User: The target is photosystem I assembly protein Ycf3, at a largely helical site where aromatic and aliphatic side chains lie among charges of both signs. How can an antibody Fv cover the nonpolar surface while satisfying the polar groups around it?

Target: MPRSRINGNFIDKTFSIVANILLRIIPTTSGEKRAFTYYRDGMLAQSEGNYAEALQNYYEAMRLEIDPYDRSYILYNIGLIHTSNGEHTKALEYYFRALERNPFLPQAFNNMAVICHYRGEQAILQGDSEIAEAWFDQAAEYWKQAIALTPGNYIEAQNWLKITKRFEFE

Starting Fv: VH: QVELVQSGAEVKKPGESLKISCKGSGYNFNTRTIGWVRQAPGKGLEWMGEILAFFLLAEYSPSFQGQVTISADKSISTAYLQWSSLKASDTAMYYCARSPNSAGGDVYWGQGTLVTVSS VL: DIALTQPASVSGSPGQSITISCTGTSSNIGALEIVSWYQQHPGKAPKLMIYEVNKRPSGVSNRFSGSKSGNTASLTISGLQAEDEADYYCSSSDFSSGSLVFGGGTKLTVL

A model of the two together, with the target as the first chain:
Amino acid sequence: MPRSRINGNFIDKTFSIVANILLRIIPTTSGEKRAFTYYRDGMLAQSEGNYAEALQNYYEAMRLEIDPYDRSYILYNIGLIHTSNGEHTKALEYYFRALERNPFLPQAFNNMAVICHYRGEQAILQGDSEIAEAWFDQAAEYWKQAIALTPGNYIEAQNWLKITKRFEFE
Amino acid sequence: QVELVQSGAEVKKPGESLKISCKGSGYNFNTRTIGWVRQAPGKGLEWMGEILAFFLLAEYSPSFQGQVTISADKSISTAYLQWSSLKASDTAMYYCARSPNSAGGDVYWGQGTLVTVSS
Amino acid sequence: DIALTQPASVSGSPGQSITISCTGTSSNIGALEIVSWYQQHPGKAPKLMIYEVNKRPSGVSNRFSGSKSGNTASLTISGLQAEDEADYYCSSSDFSSGSLVFGGGTKLTVL
Repeated sequence: MPRSRINGNFIDKTFSIVANILLRIIPTTSGEKRAFTYYRDGMLAQSEGNYAEALQNYYEAMRLEIDPYDRSYILYNIGLIHTSNGEHTKALEYYFRALERNPFLPQAFNNMAVICHYRGEQAILQGDSEIAEAWFDQAAEYWKQAIALTPGNYIEAQNWLKITKRFEFE
Repeated sequence: QVELVQSGAEVKKPGESLKISCKGSGYNFNTRTIGWVRQAPGKGLEWMGEILAFFLLAEYSPSFQGQVTISADKSISTAYLQWSSLKASDTAMYYCARSPNSAGGDVYWGQGTLVTVSS
Repeated sequence: DIALTQPASVSGSPGQSITISCTGTSSNIGALEIVSWYQQHPGKAPKLMIYEVNKRPSGVSNRFSGSKSGNTASLTISGLQAEDEADYYCSSSDFSSGSLVFGGGTKLTVL
């Protein structure tokens, strides 16, 4: 199963497939089955671009008792919706919350890096090269984490790390 | 235990600048937002904006965009609310709160900072 | 400029149940389950009483309960006591603006 849905650039516009598979395998109680249904309906709405409906379903899934890994993927998907809406402060907090529950979630690291890279690009446009470098250094740290978890994924990020001489993992 | 401690009350004149602070402890300050909430005398609560200190990334309510600056110092776990030129209408109680614009019951409030602006 | 609508005041006698309404829109209360209720005594910071529509933080009496239907959230206080006299505010995230929105507040008087 591919861990990356990035099609040749830095921007991750997809949601996690791993969470979807794990949810389908695990529900064993009526409460877990209801949470799974809301999570699935949230992902369907998100895939159609119906973000308000997706969020409503994800929050219903979180109201029910669910597996900690399932909560981490719900939090990640909420973060992705906020990223798509340009709401970077909310997105980054949700990615932190997802990683607190599952520190081995490469998609969250990748999306944090994408936000940092975007902010670095914006700082360049504003002529703030020192601020831009700080953002790019942070993007590099998160991309290194994502790559370490899933070697061979995130090819565009790997190329960017080499070109900018940030590839070293020290 | 999570604690938010704000700087003391301020008495200022119109046109003066001001920076008030909110220091957080008992949690990872940098990975949770700190929001600022205004309460004018005898009035309700108004969300002004928030900051995620890890990235020094602030977001503002449309009503307050361009009127205040929200900032942080990550090394001392402190968020700031700042005016370049106070108005009499800025007289209010100002609260900081952890993660007020997110799901969950992990919202914590500071004790408030009274700001009085009189001509 | 987006605000949730609450009644300005509500009153009740000790032992009664009272309900405070909070009406928003389909972009906040109607769409999201991030609805909170705060109690504020004079001169004090707000205290979280209800989060996520109907959950109580540790240490909050089960006399406080919350619910939501459509665009309206409700706080119910059963077995009203003198110390419940305070201002009450609802809040919700608003997905259209990315902001947190508050209600105008309700003054609860215990007679």

Model: We can compare mutations step by step, each against the parent sequence, meaning the best design so far. All structures and binding outcomes here are computed predictions, not measurements. Numbering runs sequentially along each chain and follows no antibody scheme.

User: Does the heavy-chain S102N variant lose affinity for the target?

Model: Yes, it is predicted to lose affinity. Ser102 in CDR-H3 only grazes target Glu93, Tyr94 and Arg97, and asparagine finds no stable contact. The pose shifts, and heavy-chain Ala103 loses its backbone hydrogen bond to target Arg97, suggesting that the larger amide displaces the loop. The parent sequence stays.

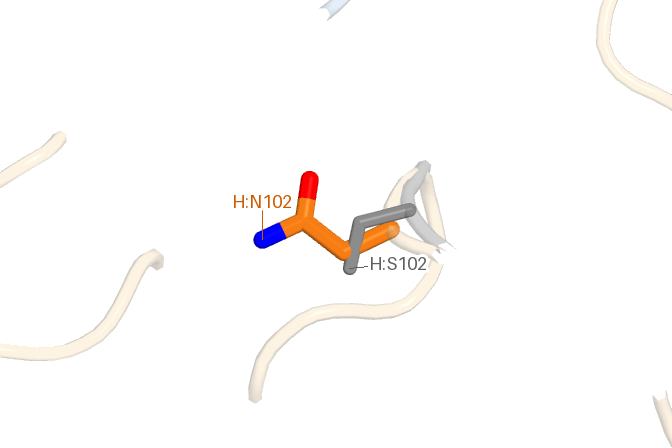
Heavy-chain S102N, with the parent laid onto the new pose, the old side chain gray and the new orange; target residues, blue in other close-ups, are too distant to appear. Here and below, any dashes link polar atoms that lie close in one sampled model; only those that persist from model to model count as bonds in the text.

User: Characterise the effect of heavy-chain L52W on binding.

Model: Strongly unfavourable: predicted binding suffers badly. Leu52 in CDR-H2 rests against target Leu92 and Phe96. With tryptophan, the complex cannot be modelled reliably, so its contacts are unknown, though the indole may be too bulky for this space. Leucine is kept.

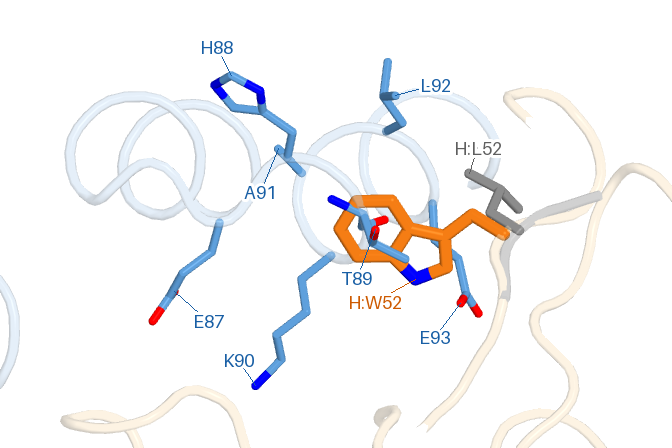
Heavy-chain L52W, laid onto the parent's pose, with target residues Glu87 through Glu93.

User: Would light-chain N54P disrupt binding?

Model: No, modelled binding looks essentially undisturbed. Asn54 in CDR-L2 brushes target Arg63, while proline makes no lasting contact. Heavy-chain Phe54 also loses touch with target Gln138, apparently at little cost. With nothing gained, the mutation is not carried forward.

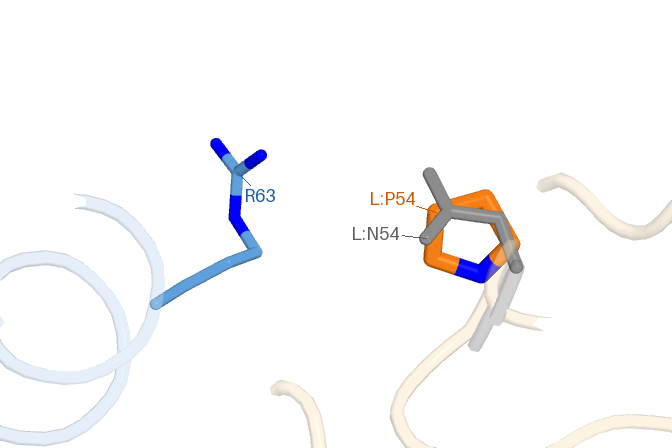
Light-chain N54P with target Arg63.

User: Does light-chain K55E cost affinity?

Model: No, it brings a large predicted gain. Lys55 in CDR-L2 makes only glancing contact with target Arg63, whereas glutamate lies against that arginine and forms a salt bridge. Replacing a like charge with a complementary one probably explains the gain. This variant becomes the parent sequence.

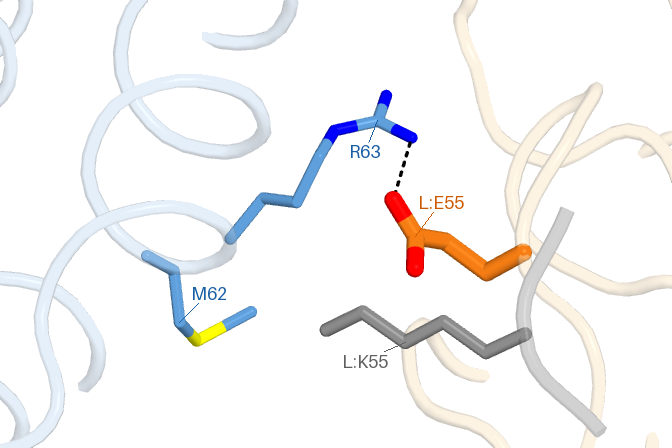
Light-chain K55E with target Met62 and Arg63.

User: How does heavy-chain L57I affect binding?

Model: Unfavourably: computed binding suffers. Leu57 in CDR-H2 touches target His88, Thr89 and Arg119. Isoleucine keeps Arg119 and reaches target Trp135, but gives up His88 and Thr89. The side chains are isomers, so the position of the branch seems to matter. Leucine stays.

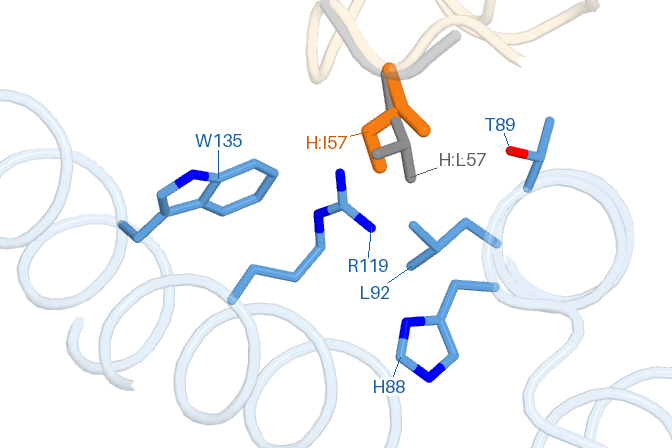
Heavy-chain L57I with target His88, Thr89, Leu92, Arg119 and Trp135.

User: Would heavy-chain F54R disrupt binding?

Model: Yes, severe disruption is predicted. Phe54 in CDR-H2 lies against target Phe96 and Gln138. Arginine still meets Phe96 and hydrogen-bonds to target Gln138 and Tyr142, while heavy-chain Glu50 gains a salt bridge to target Lys90. However, heavy-chain Leu52 parts from target Phe96, heavy-chain Phe55 from target Met112, and heavy-chain Ser102 loses its hydrogen bond to target Glu93. The new polar contacts apparently cannot repay the disturbed packing, and phenylalanine is retained.

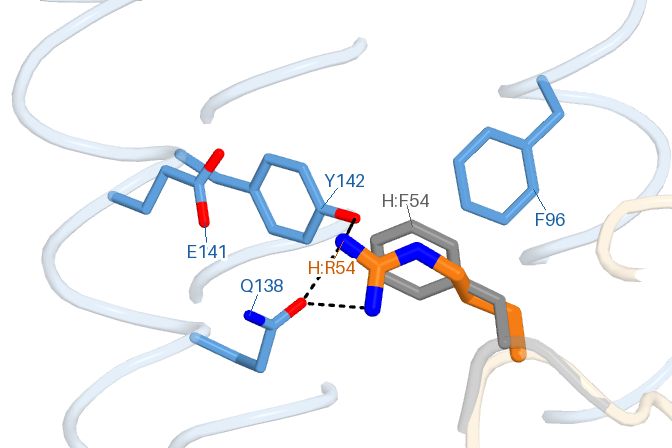
Heavy-chain F54R with target Phe96, Gln138, Glu141 and Tyr142.

User: Does the light-chain A31L variant lose affinity?

Model: No, predicted affinity is about the same. Ala31 in CDR-L1 hydrogen-bonds to target Gln56 through its backbone, which leucine can also do. Leucine adds contact with target Ala52, but this brings no evident benefit, so the parent sequence is unchanged.

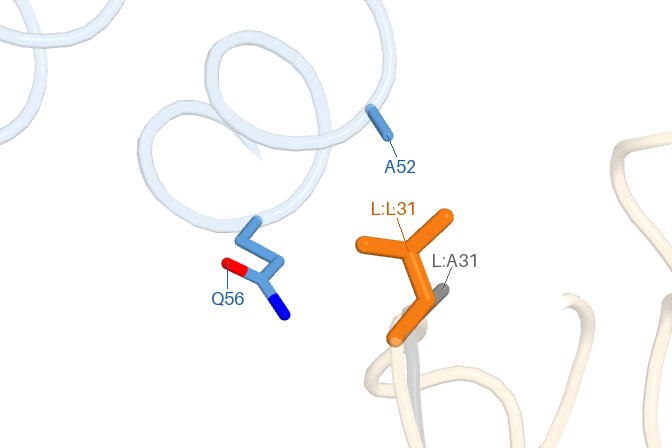
Light-chain A31L with target Ala52 and Gln56.

User: Characterise the effect of heavy-chain A103N.

Model: Very unfavourable: modelled binding falls sharply. Ala103 in CDR-H3 nestles against target Tyr59, and its backbone hydrogen-bonds to target Tyr94 and Arg97. Asparagine merely skims Arg97. Hydrogen bonds also disappear from heavy-chain Thr33's backbone and Ser102 to target Glu93, and the backbone bond between light-chain Glu52 and target Arg63 goes too. The larger side chain probably pushes the loop out of place. Alanine stays.

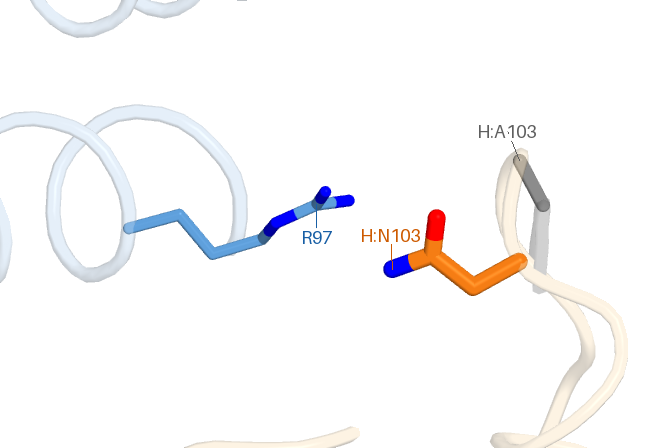
Heavy-chain A103N, with the parent laid onto the new pose, beside target Arg97.

User: Would heavy-chain L52V disrupt binding?

Model: Yes, binding is expected to weaken greatly. Valine touches target Thr89 in place of leucine's partners, Leu92 and Phe96. Heavy-chain Glu50 gains a hydrogen bond to target Thr89, and light-chain Asn54 loses one to target Arg63. Together with the tryptophan step, this suggests that hydrophobicity alone is insufficient and that leucine's reach and shape matter. Leucine remains.

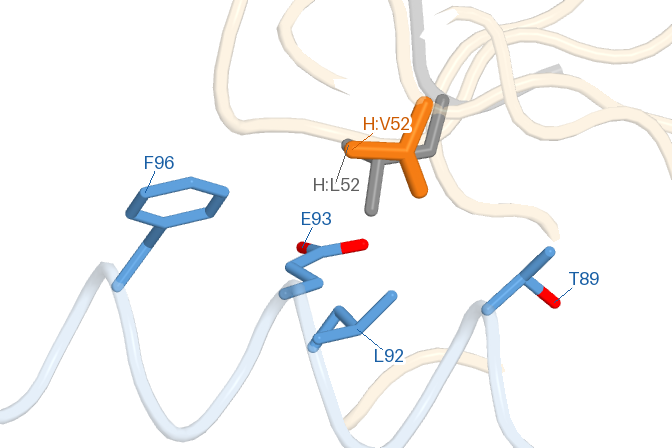
Heavy-chain L52V with target Thr89, Leu92, Glu93 and Phe96.

User: Does light-chain F95T lower affinity?

Model: No, predicted affinity rises. Phe95 in CDR-L3 sits against target Tyr51, Ala52 and Leu55, while threonine just brushes target Glu87. Elsewhere, light-chain Glu33 gains contact with target Gln56 and light-chain Gly98 gains a backbone hydrogen bond to target Lys90, although light-chain Asn54 loses its bond to target Arg63. Threonine's own contacts do not explain the gain; removing the ring may let nearby loops settle better. The parent sequence now carries light-chain K55E/F95T.

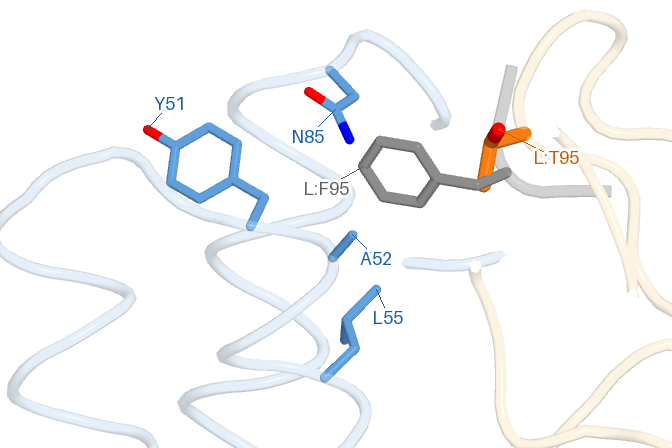
Light-chain F95T with target Tyr51, Ala52, Leu55 and Asn85.

User: What effect does heavy-chain A103S have on binding?

Model: A strongly unfavourable one, as modelled. Like asparagine, serine gives up alanine's contact with target Tyr59 and backbone bonds to target Tyr94 and Arg97, leaving a faint touch on Arg97. Heavy-chain Phe54 parts from target Gln138, and hydrogen bonds vanish from heavy-chain Ser102 to target Tyr94 and from light-chain Ala31 to target Gln56. Even an added hydroxyl seems too large or too polar here, so alanine is kept.

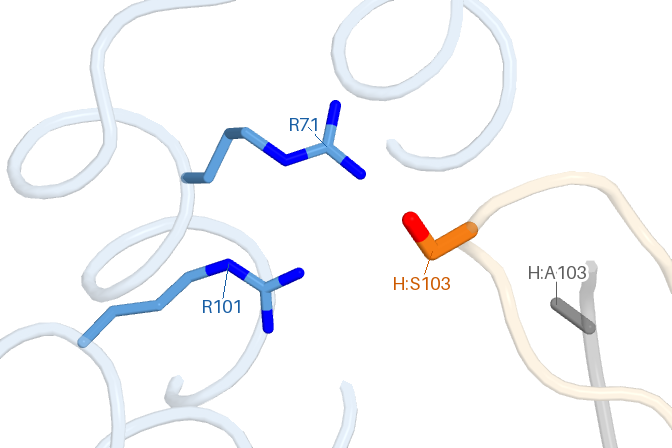
Heavy-chain A103S, with the parent laid onto the new pose, beside target Arg71 and Arg101.

User: Would heavy-chain E50Y disrupt binding?

Model: Yes, predicted binding is badly disrupted. Glu50 in CDR-H2 hardly reaches target Thr89, and the tyrosine variant has no trustworthy placement. Such a light contact does not explain the loss, though the ring might crowd neighbouring loops, or the charge might matter near target Lys90. Glutamate stays.

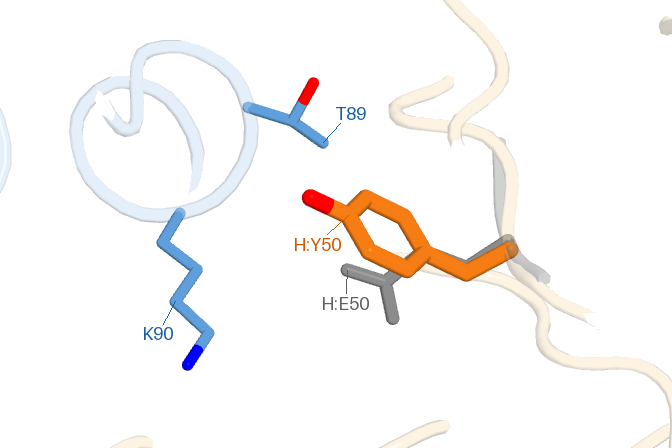
Heavy-chain E50Y, laid onto the parent's pose, with target Thr89 and Lys90.

User: Does the heavy-chain F55E variant lose affinity?

Model: Yes, the predicted loss is large. Phe55 in CDR-H2 fits among target Leu92, Phe96, Met112, Cys116, Trp135 and Tyr142. Glutamate yields no dependable model of the complex, plausibly because a carboxylate is costly to bury in so nonpolar a pocket. The mutation is dropped.

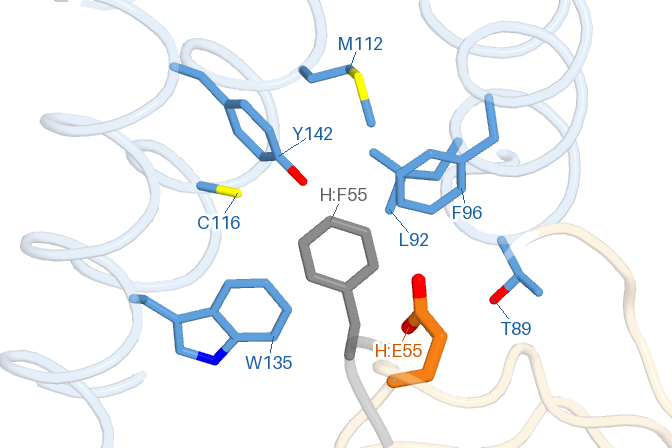
Heavy-chain F55E, laid onto the parent's pose, with target residues including Leu92, Phe96, Met112, Trp135 and Tyr142.

User: Characterise the effect of heavy-chain S99R.

Model: Markedly unfavourable: computed binding is far weaker. Ser99 in CDR-H3 hydrogen-bonds to target Glu93, whereas arginine lies against target Lys90, a like charge. The heavy chain gains contacts with target Thr89 and Gln138, but its Leu52 leaves target Phe96 and its Ser102 loses hydrogen bonds to target Glu93 and Arg97. Both bulk and repulsion may contribute. Serine is retained.

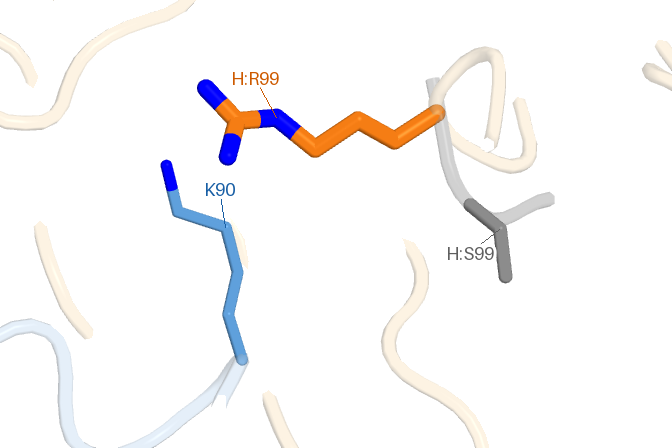
Heavy-chain S99R, with the parent laid onto the new pose, beside target Lys90.

User: Would heavy-chain F55Y disrupt binding?

Model: Yes, the prediction is for much weaker binding. Tyrosine keeps most of phenylalanine's pocket contacts, reaches target Gln138 and hydrogen-bonds to target Tyr142, but loses target Met112. Despite some added packing elsewhere, heavy-chain Ser102 also loses hydrogen bonds to target Tyr94 and Arg97. As with glutamate, the pocket appears to tolerate a polar group poorly. The parent sequence stands.

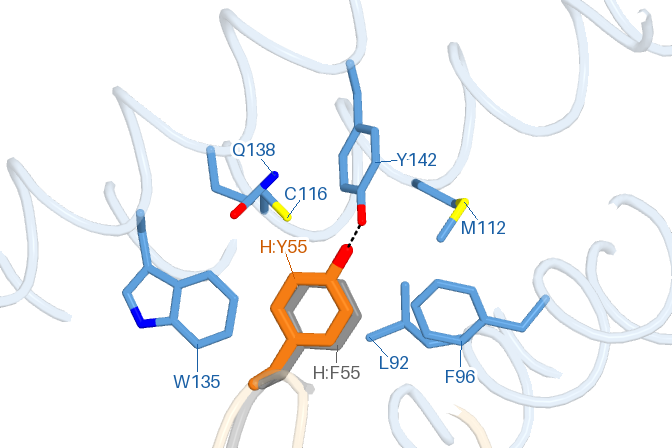
Heavy-chain F55Y with target Leu92, Phe96, Met112, Cys116, Trp135, Gln138 and Tyr142.

User: Which design ranks best overall?

Model: The light-chain K55E/F95T variant, which has a confidently modelled interface and is predicted to bind far better than the start.

Its sequence: VH: QVELVQSGAEVKKPGESLKISCKGSGYNFNTRTIGWVRQAPGKGLEWMGEILAFFLLAEYSPSFQGQVTISADKSISTAYLQWSSLKASDTAMYYCARSPNSAGGDVYWGQGTLVTVSS VL: DIALTQPASVSGSPGQSITISCTGTSSNIGALEIVSWYQQHPGKAPKLMIYEVNERPSGVSNRFSGSKSGNTASLTISGLQAEDEADYYCSSSDTSSGSLVFGGGTKLTVL

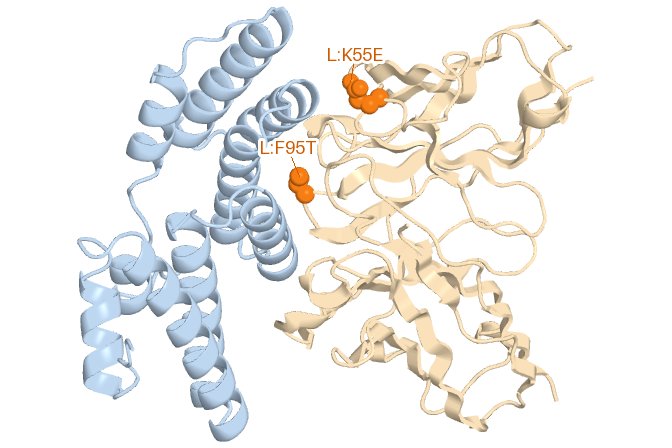
The whole final complex, with the target pale blue, the binder pale orange and the light-chain K55E/F95T side chains as orange spheres.

User: What does this target want from a binder?

Model: The predictions favour a closely fitted nonpolar CDR-H2. Heavy-chain Phe55 fills the pocket around target Met112 and Trp135, heavy-chain Leu52 and Phe54 cover target Phe96, and heavy-chain Leu57 lies along target His88, Thr89 and Arg119.

In CDR-H3 they favour small side chains: heavy-chain Ser99 and Ser102 hydrogen-bond to target Glu93, as does Thr33 of CDR-H1, while heavy-chain Ala103 fits against target Tyr59 with its backbone bonded to target Tyr94 and Arg97. On the light chain, they prefer glutamate at position 55, opposite target Arg63, and threonine over phenylalanine at 95. Light-chain positions 31 and 54 tolerate the mutations tried.

They disfavour polar or charged replacements for the CDR-H2 phenylalanines, reshaping of its leucines, and added bulk at heavy-chain positions 50, 99, 102 and 103. An extra hydrogen bond is not expected to help if it comes at the cost of the surrounding fit.